# Sequence variants of a minibinder against Anaerococcus RecX

The target was the regulatory protein RecX from Anaerococcus, possibly a single domain of it. The site was a largely helical surface with both nonpolar and polar side chains, faced by two helices of a 70-residue minibinder. All structures and effects on binding described here came from computation rather than measurement.

Target sequence: MTYRTKQEEIRDFIALEIISGKLKDGDKLYAKTFFTNKFKVNPHYVDLAIASMIKAGFVFEAIDYYYIIANDDIIRRLKDEFSNRFINEFLDNMKSLGLDYDKALRLLEMRGMANG

Starting binder: HKDARIIRLLEAILAELYALLDKYERMIATSGGERRRHAQVMAGFPTRWIGSTINLLDFVKMLYDVEMAQ

The predicted pose of the binder on its target:
């Protein structure tokens, strides 16, 4: 599928931890060294990832640290983003095999993801 | 209430994809030349779909676990 940059991988990791409840509203974001060690990247990519998370609204810059913003609206928006991404990837691959699009959509609609 | 039915349906789809991949892998192992090359190309489709199905399945399981913990 689409190649992800290192900053996108870091951003997605934090977003998924918010969705799963591992990171909660008001939690302190991990130190930069956590990211550089886990993702094997220089701090520049971590800075880019943090900037993107601030712009997206689920990380806030305080004086001495960054912290998580995970109110109900932000969690809902993140869930929608990732649901749409994973459903679309599944459906795109299904179309590449020539399978019945309506059958695939029916399966996902039983979950209620397409209609919210 | 959201339940495990969607998870079971995705698991069933995944099982069918593995069966399809196994079919093409057997064709690769028993064929040569053009037939083998064709089977190698065809195996790529179920391989990509397996990946996206696992990703979706894992995400649905995460959402289900979050809902059950509440």
């Amino acid at each position: 599928m689409t190649y992800r940059t290192k900053q996108e991988e870091i951003r997605d990791f934090i977003a998924l931890e918010i969705i799963s409840g591992k990171l909660k509203d008001g939690d302190k974001l991990y130190a930069k060294t956590f990211f550089t060690n886990k993702f094997k990247v220089n701090p520049h990519y971590v800075d880019l990832a943090i900037a993107s998370m601030i712009k997206a609204g689920f990380v806030f810059e305080a004086i001495d640290y960054y912290y998580i913003i995970a109110n109900d609206d932000i969690i809902r928006r993140l869930k929608d983003e990732f649901s749409n991404r994973f459903i679309n990837e599944f459906l795109d691959n299904m179309k590449s095999l020539g399978l019945d699009y309506d059958k695939a959509l029916r399966l996902l609609e039983m979950r209620g993801m397409a209609n919210g | 209430h959201k339940d495990a039915r969607i998870i079971r349906l995705l698991e069933a789809i995944l099982a069918e994809l593995y069966a399809l991949l196994d079919k093409y892998e057997r064709m690769i192992a028993t064929s040569g030349g053009e037939r083998r090359r064709h089977a190698q190309v065809m195996a790529g489709f179920p391989t990509r779909w397996i990946g996206s199905t696992i990703n979706l399945l894992d995400f649905v399981k995460m959402l289900y676990d979050v809902e059950m913990a509440q």

Each round edited the best design so far, called the parent sequence, and was compared with it. Edits came in pairs, so each outcome belonged to the pair.

## Round 1

With leucine 9 to isoleucine and serine 52 to asparagine, interaction with the target was predicted to be disfavoured. Binder Leu9, in helix 1, had rested against target Leu107. Binder Ser52, in helix 2, had lain against target Glu89 and hydrogen-bonded to Asn93. The variant could not be placed reliably, but a longer amide may have been unable to reproduce that bond's geometry.

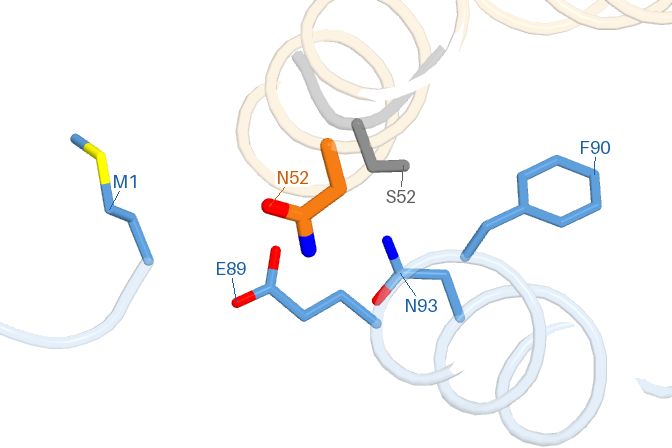
Serine 52 to asparagine, with the old side chain gray, the new one orange, and target Met1, Glu89, Phe90 and Asn93 blue. In every panel, a dashed line is a polar contact in that particular model; a bond that most other predictions lack is treated as absent in the text.

## Round 2

Arginine 48 to histidine with serine 52 to valine was expected to make the binder a looser partner. Binder Arg48 had only grazed target Asn93 and Ser96. No dependable pose emerged, though valine lacks the hydroxyl that Ser52 could offer target Asn93.

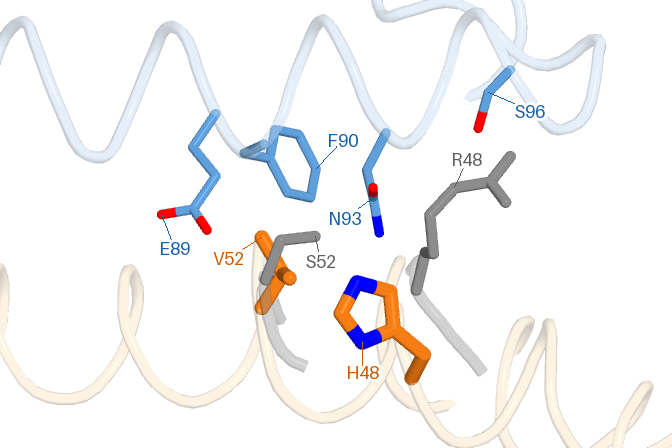
Serine 52 to valine and arginine 48 to histidine, beside target Glu89, Phe90, Asn93 and Ser96.

## Round 3

Arginine 5 to asparagine with serine 52 to aspartate was computed to be detrimental to binding. Binder Arg5 had made no lasting target contact, and the new arrangement was uncertain. Aspartate at 52 would bring a negative charge close to target Glu89, a plausible source of repulsion.

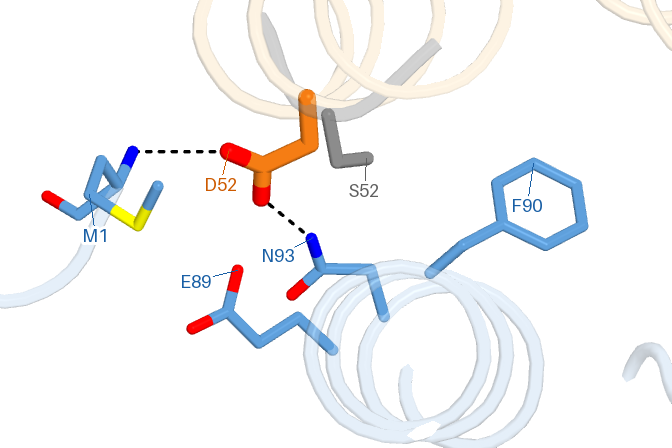
Serine 52 to aspartate, with target Met1, Glu89, Phe90 and Asn93.

## Round 4

Leucine 10 to phenylalanine with leucine 56 to methionine was modelled as an affinity-reducing change. Both leucines had met target Phe90, one from each binder helix, and Leu56 also touched target Phe86 and Ile87. The new contacts were unresolved. Both replacements were nonpolar, which suggested that shape mattered on this patch as well as hydrophobicity.

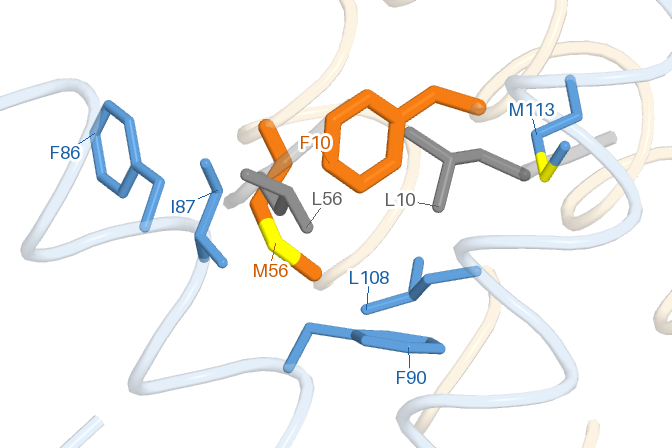
Leucine 56 to methionine and leucine 10 to phenylalanine, among target Phe86, Ile87, Phe90, Leu108 and Met113.

## Round 5

Under serine 52 to phenylalanine and methionine 62 to valine, the predicted interaction was disfavoured. Binder Met62 had reached target Ile19 and Ser20. Without a trustworthy pose, its shortening could not be weighed against the exchange of a small hydrogen-bonding residue at 52 for a bulky ring.

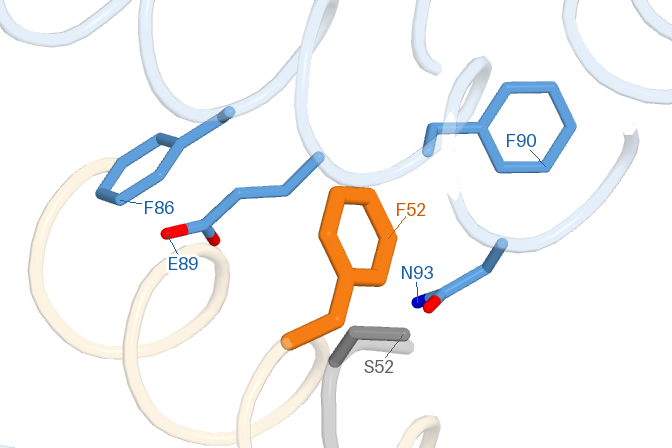
Serine 52 to phenylalanine, near target Phe86, Glu89, Phe90 and Asn93.

## Round 6

Leucine 9 to glutamate with phenylalanine 59 to asparagine was predicted to give a far looser partner. Binder Phe59 had sat among target Leu16, Ile19, Phe82, Ser83 and Phe86, a mostly nonpolar pocket suited to an aromatic ring. The variant found no convincing placement. Asparagine would probably underfill that pocket, while glutamate would set a charge against target Leu107.

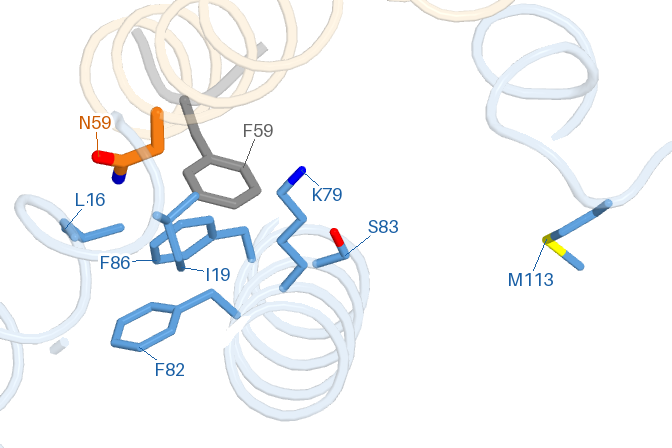
Phenylalanine 59 to asparagine, with target Leu16, Ile19, Lys79, Phe82, Ser83, Phe86 and Met113.

## Round 7

Lysine 2 to leucine with serine 52 to phenylalanine was expected to harm binding relative to the parent sequence. The complex was again ill-defined. Binder Lys2 had merely brushed target Arg111, so suspicion fell on the phenylalanine shared with round 5, which could not keep serine's side-chain hydrogen bonding.

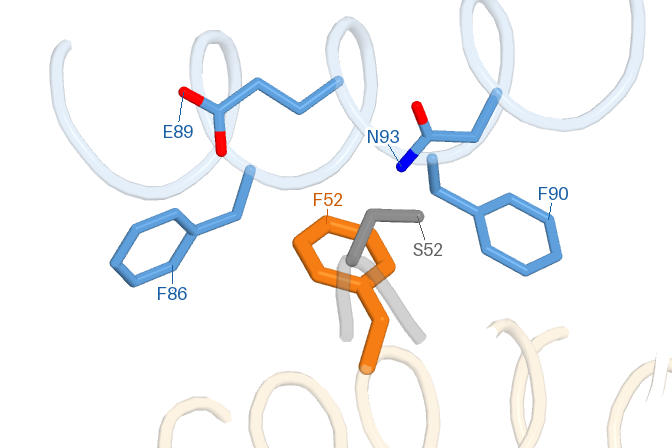
Serine 52 to phenylalanine, alongside target Phe86, Glu89, Phe90 and Asn93.

## Round 8

Tryptophan 49 to leucine with valine 60 to tryptophan was computed to be roughly affinity-neutral. Binder Trp49 had covered target Asn93, Met94, Leu97 and Leu99, and leucine traded the Leu99 contact for Phe90. Binder position 60 went from skimming target Met113 to leaning on Ile87. Either both edits were tolerated or their effects cancelled, and neither was kept.

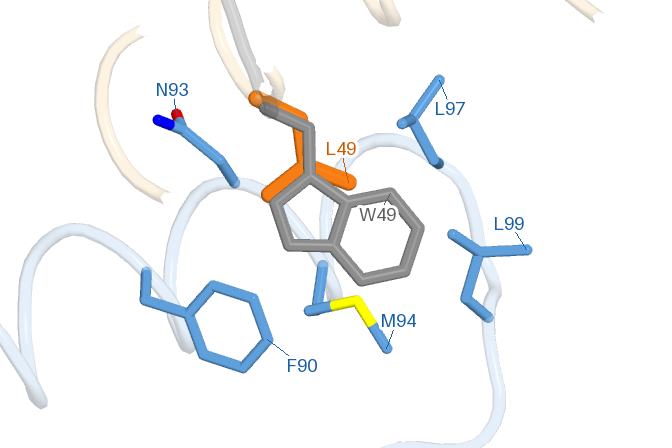
Tryptophan 49 to leucine, with target Phe90, Asn93, Met94, Leu97 and Leu99.

## Round 9

With phenylalanine 45 to tyrosine and leucine 56 to tyrosine, the modelled interaction was disfavoured. Binder Phe45 had lain on target Leu97. Neither tyrosine could be located with confidence, but at 56 a large ring with a polar tip may have fitted poorly among target Phe86, Ile87 and Phe90.

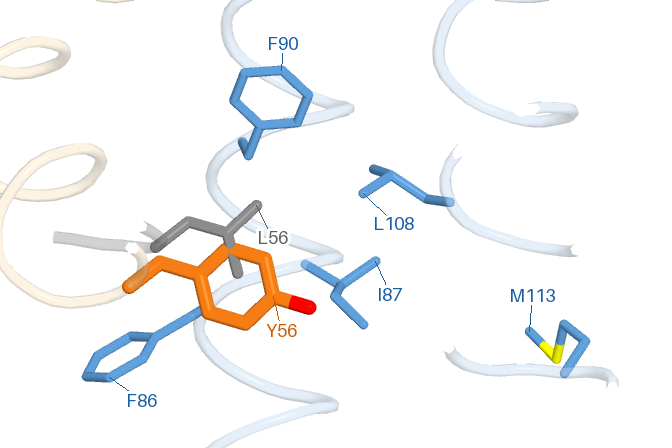
Leucine 56 to tyrosine, among target Phe86, Ile87, Phe90, Leu108 and Met113.

## Round 10

Phenylalanine 45 to tyrosine with threonine 53 to lysine was predicted to make a looser partner, leaving the starting binder as the parent sequence. Binder Thr53 had sat against target Phe90, where a long, charged lysine might be hard to accommodate. No firm pose supported that reading, and the tyrosine shared with round 9 could also have contributed.

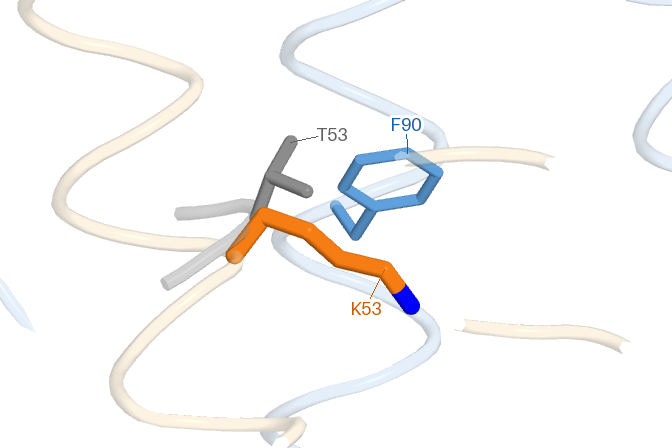
Threonine 53 to lysine, beside target Phe90.

## Round 11

Aspartate 3 to leucine with phenylalanine 45 to arginine was computed to be beneficial for binding. Binder position 3 had no persistent target contact before or after. Arg45 gave up phenylalanine's contact with target Leu97 and formed no stable replacement in this model, so the contacts did not explain the gain. Both edits entered the parent sequence.

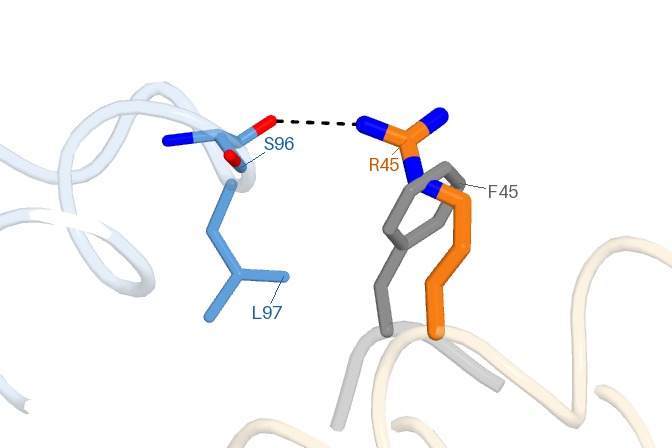
Phenylalanine 45 to arginine, near target Ser96 and Leu97.

## Round 12

Arginine 48 to tyrosine with leucine 56 to threonine was modelled as a strongly affinity-reducing change. Binder Arg48 had only fleeting contact with target Met1 and Asn93, whereas Leu56 was seated against target Phe86, Ile87 and Phe90. The variant's placement was unclear, but a shorter, more polar threonine would probably cover that patch poorly.

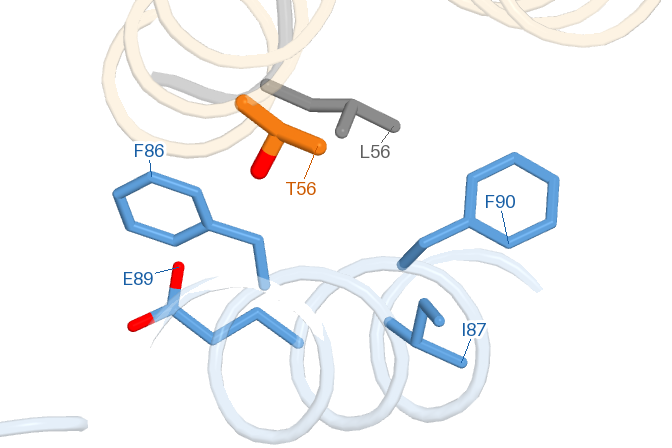
Leucine 56 to threonine, with target Phe86, Ile87, Glu89 and Phe90.

## Round 13

Under tryptophan 49 to glutamine and methionine 62 to threonine, interaction was expected to be disfavoured. In this parent sequence, Trp49 touched target Asn93 and Leu97; glutamine kept both and added Met94. Binder Thr62 held target Ser20 but lost Ile19. Bringing polar groups to these partly nonpolar surfaces may have outweighed the added contact.

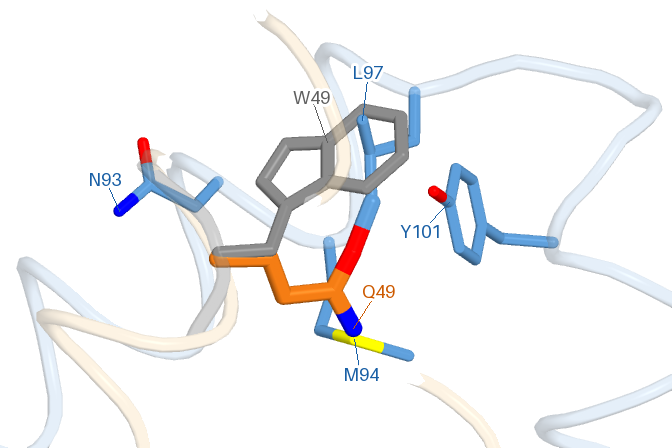
Tryptophan 49 to glutamine, with the old binder overlaid on the new pose, near target Asn93, Met94, Leu97 and Tyr101.

## Round 14

Tryptophan 49 to leucine with aspartate 65 to proline was predicted to give a looser partner. Binder Leu49 added target Phe90 and Met94 to its Asn93 and Leu97 contacts. Position 65 had no regular target contact in either form, yet binder Met62 lost target Ile19 and binder Val66 lost target Ser20. Since Leu49 had been part of a neutral pair in round 8, proline disturbing the end of helix 2 seemed the likelier cause.

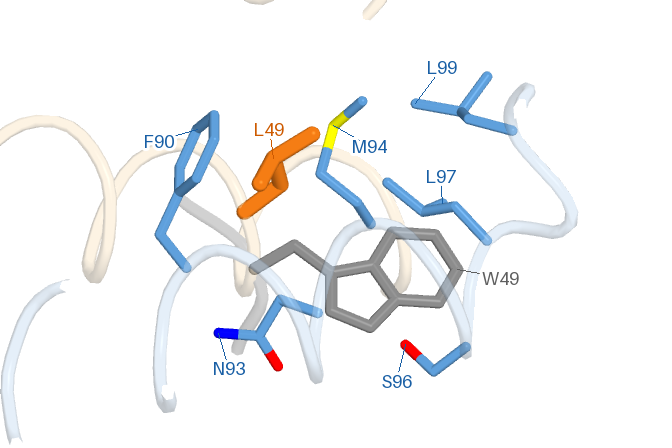
Tryptophan 49 to leucine, among target Phe90, Asn93, Met94, Ser96, Leu97 and Leu99.

## Round 15

Glutamate 16 to glutamine with phenylalanine 59 to isoleucine was computed to be highly detrimental to binding. Binder Glu16 had formed a salt bridge with target Lys103, which neutral glutamine could not retain. No reliable complex was obtained, but together with round 6 the result suggested that the pocket at 59 preferred a broad ring even to another nonpolar side chain.

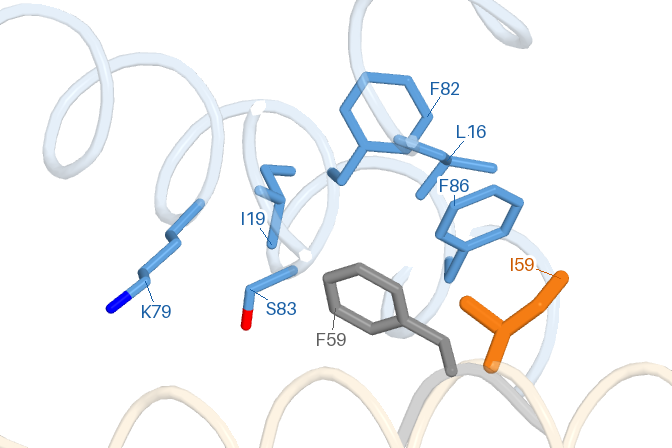
Phenylalanine 59 to isoleucine, with target Leu16, Ile19, Lys79, Phe82, Ser83 and Phe86.

## Round 16

Leucine 17 to arginine with serine 52 to aspartate sharply reduced the modelled affinity. Binder Leu17 had no consistent target contact, and the variant's pose was indeterminate. Aspartate may again have been repelled by target Glu89. The steeper fall than in round 3 could have reflected the arginine or the changed parent sequence.

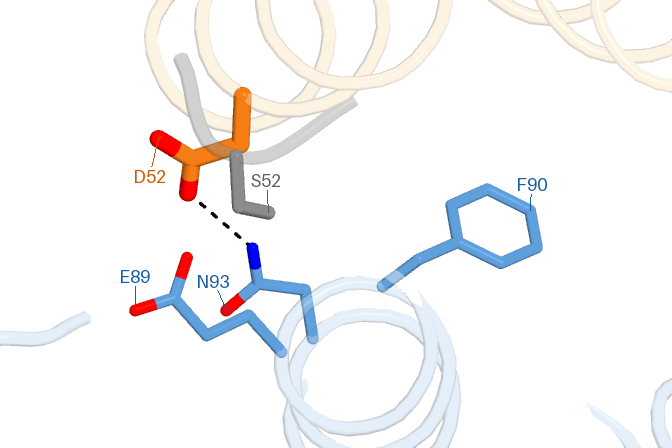
Serine 52 to aspartate, beside target Glu89, Phe90 and Asn93.

## Round 17

With tryptophan 49 to alanine and methionine 62 to isoleucine, interaction was predicted to be strongly favoured. Binder Ala49 kept target Leu97 but lost Asn93, and binder Ile62 kept target Ser20 but lost Ile19. Elsewhere, binder Leu17 gained a contact with target Met94. Removing the bulky indole may have let helix 1 settle closer, and alanine also suits helices, though neither edit was tested alone. Both were carried forward.

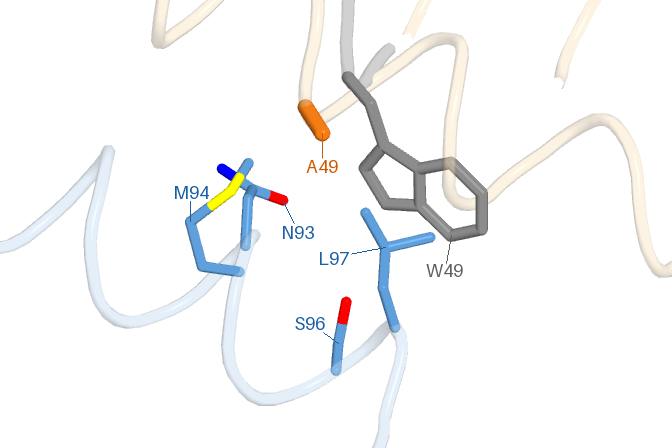
Tryptophan 49 to alanine, with target Asn93, Met94, Ser96 and Leu97.

## Round 18

Lysine 2 to arginine with isoleucine 13 to phenylalanine was expected to make a looser partner. Binder position 2 still made no sustained contact. Binder Ile13 had touched target Phe90, and phenylalanine reached Met94 and Leu99 as well, but binder Leu17 lost its hold on Met94. The larger ring may have gained its contacts at its neighbour's expense.

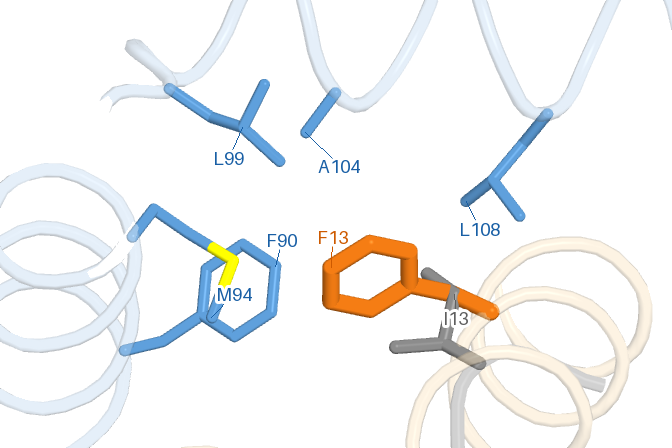
Isoleucine 13 to phenylalanine, among target Phe90, Met94, Leu99, Ala104 and Leu108.

## Round 19

Serine 52 to tyrosine with valine 66 to aspartate was computed to be very damaging to binding. Binder Tyr52 lay against target Glu89 and Asn93 without serine's hydrogen bond. Binder position 66 exchanged contact with target Ser20 for a salt bridge to Lys79, and binder Leu17 again parted from target Met94. The new ion pair apparently did not repay these losses.

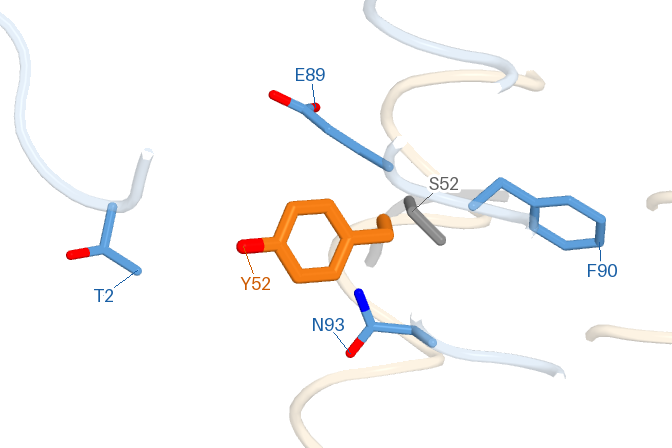
Serine 52 to tyrosine, near target Thr2, Glu89, Phe90 and Asn93.

## The resulting design

The best design was the round 17 variant, predicted to bind far better than the start. It carried aspartate 3 to leucine, phenylalanine 45 to arginine, tryptophan 49 to alanine and methionine 62 to isoleucine. Its interface was modelled with confidence, and here binder Arg45 did rest on target Leu97.

Final binder: HKLARIIRLLEAILAELYALLDKYERMIATSGGERRRHAQVMAGRPTRAIGSTINLLDFVKILYDVEMAQ

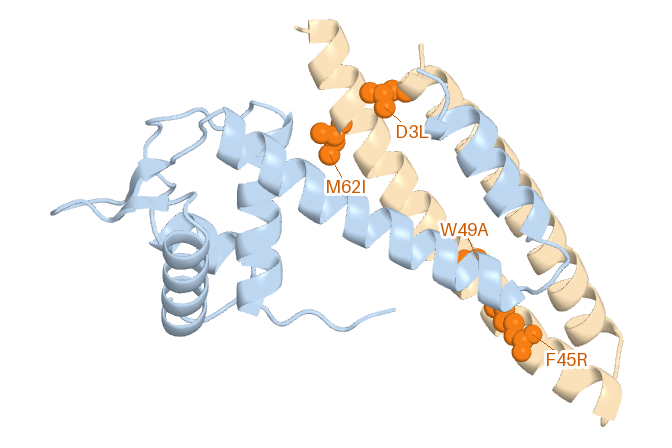
The whole final complex, with the target pale blue, the binder pale orange and the side chains that differ from the start as orange spheres.

## What this target wanted from a binder

The predictions favoured a closely fitted nonpolar core. Binder Phe59 supplied an aromatic ring to the pocket around target Leu16, Ile19, Phe82 and Phe86, and binder Leu56 supplied a medium aliphatic chain to target Phe86, Ile87 and Phe90. Binder Leu10, Ile13 and Thr53 also gathered around Phe90, while binder Leu9 met target Leu107 and Leu108.

Beside this core, they favoured a small hydroxyl at binder position 52, hydrogen-bonded to target Asn93. Every pair that replaced Ser52, Leu56 or Phe59 fared worse. Positions 49 and 62 allowed more change, and did best as alanine and isoleucine together, with binder Leu17 reaching target Met94.

Within the limits of paired edits, the predictions argued against bulk or negative charge at 52, smaller residues at 59, polar or charged groups against the nonpolar patches, a large ring at 13 and proline in helix 2. Extra contacts alone did not mark a better design: the largest predicted gain came as the edited side chains gave up contacts and a residue on the other helix reached the target.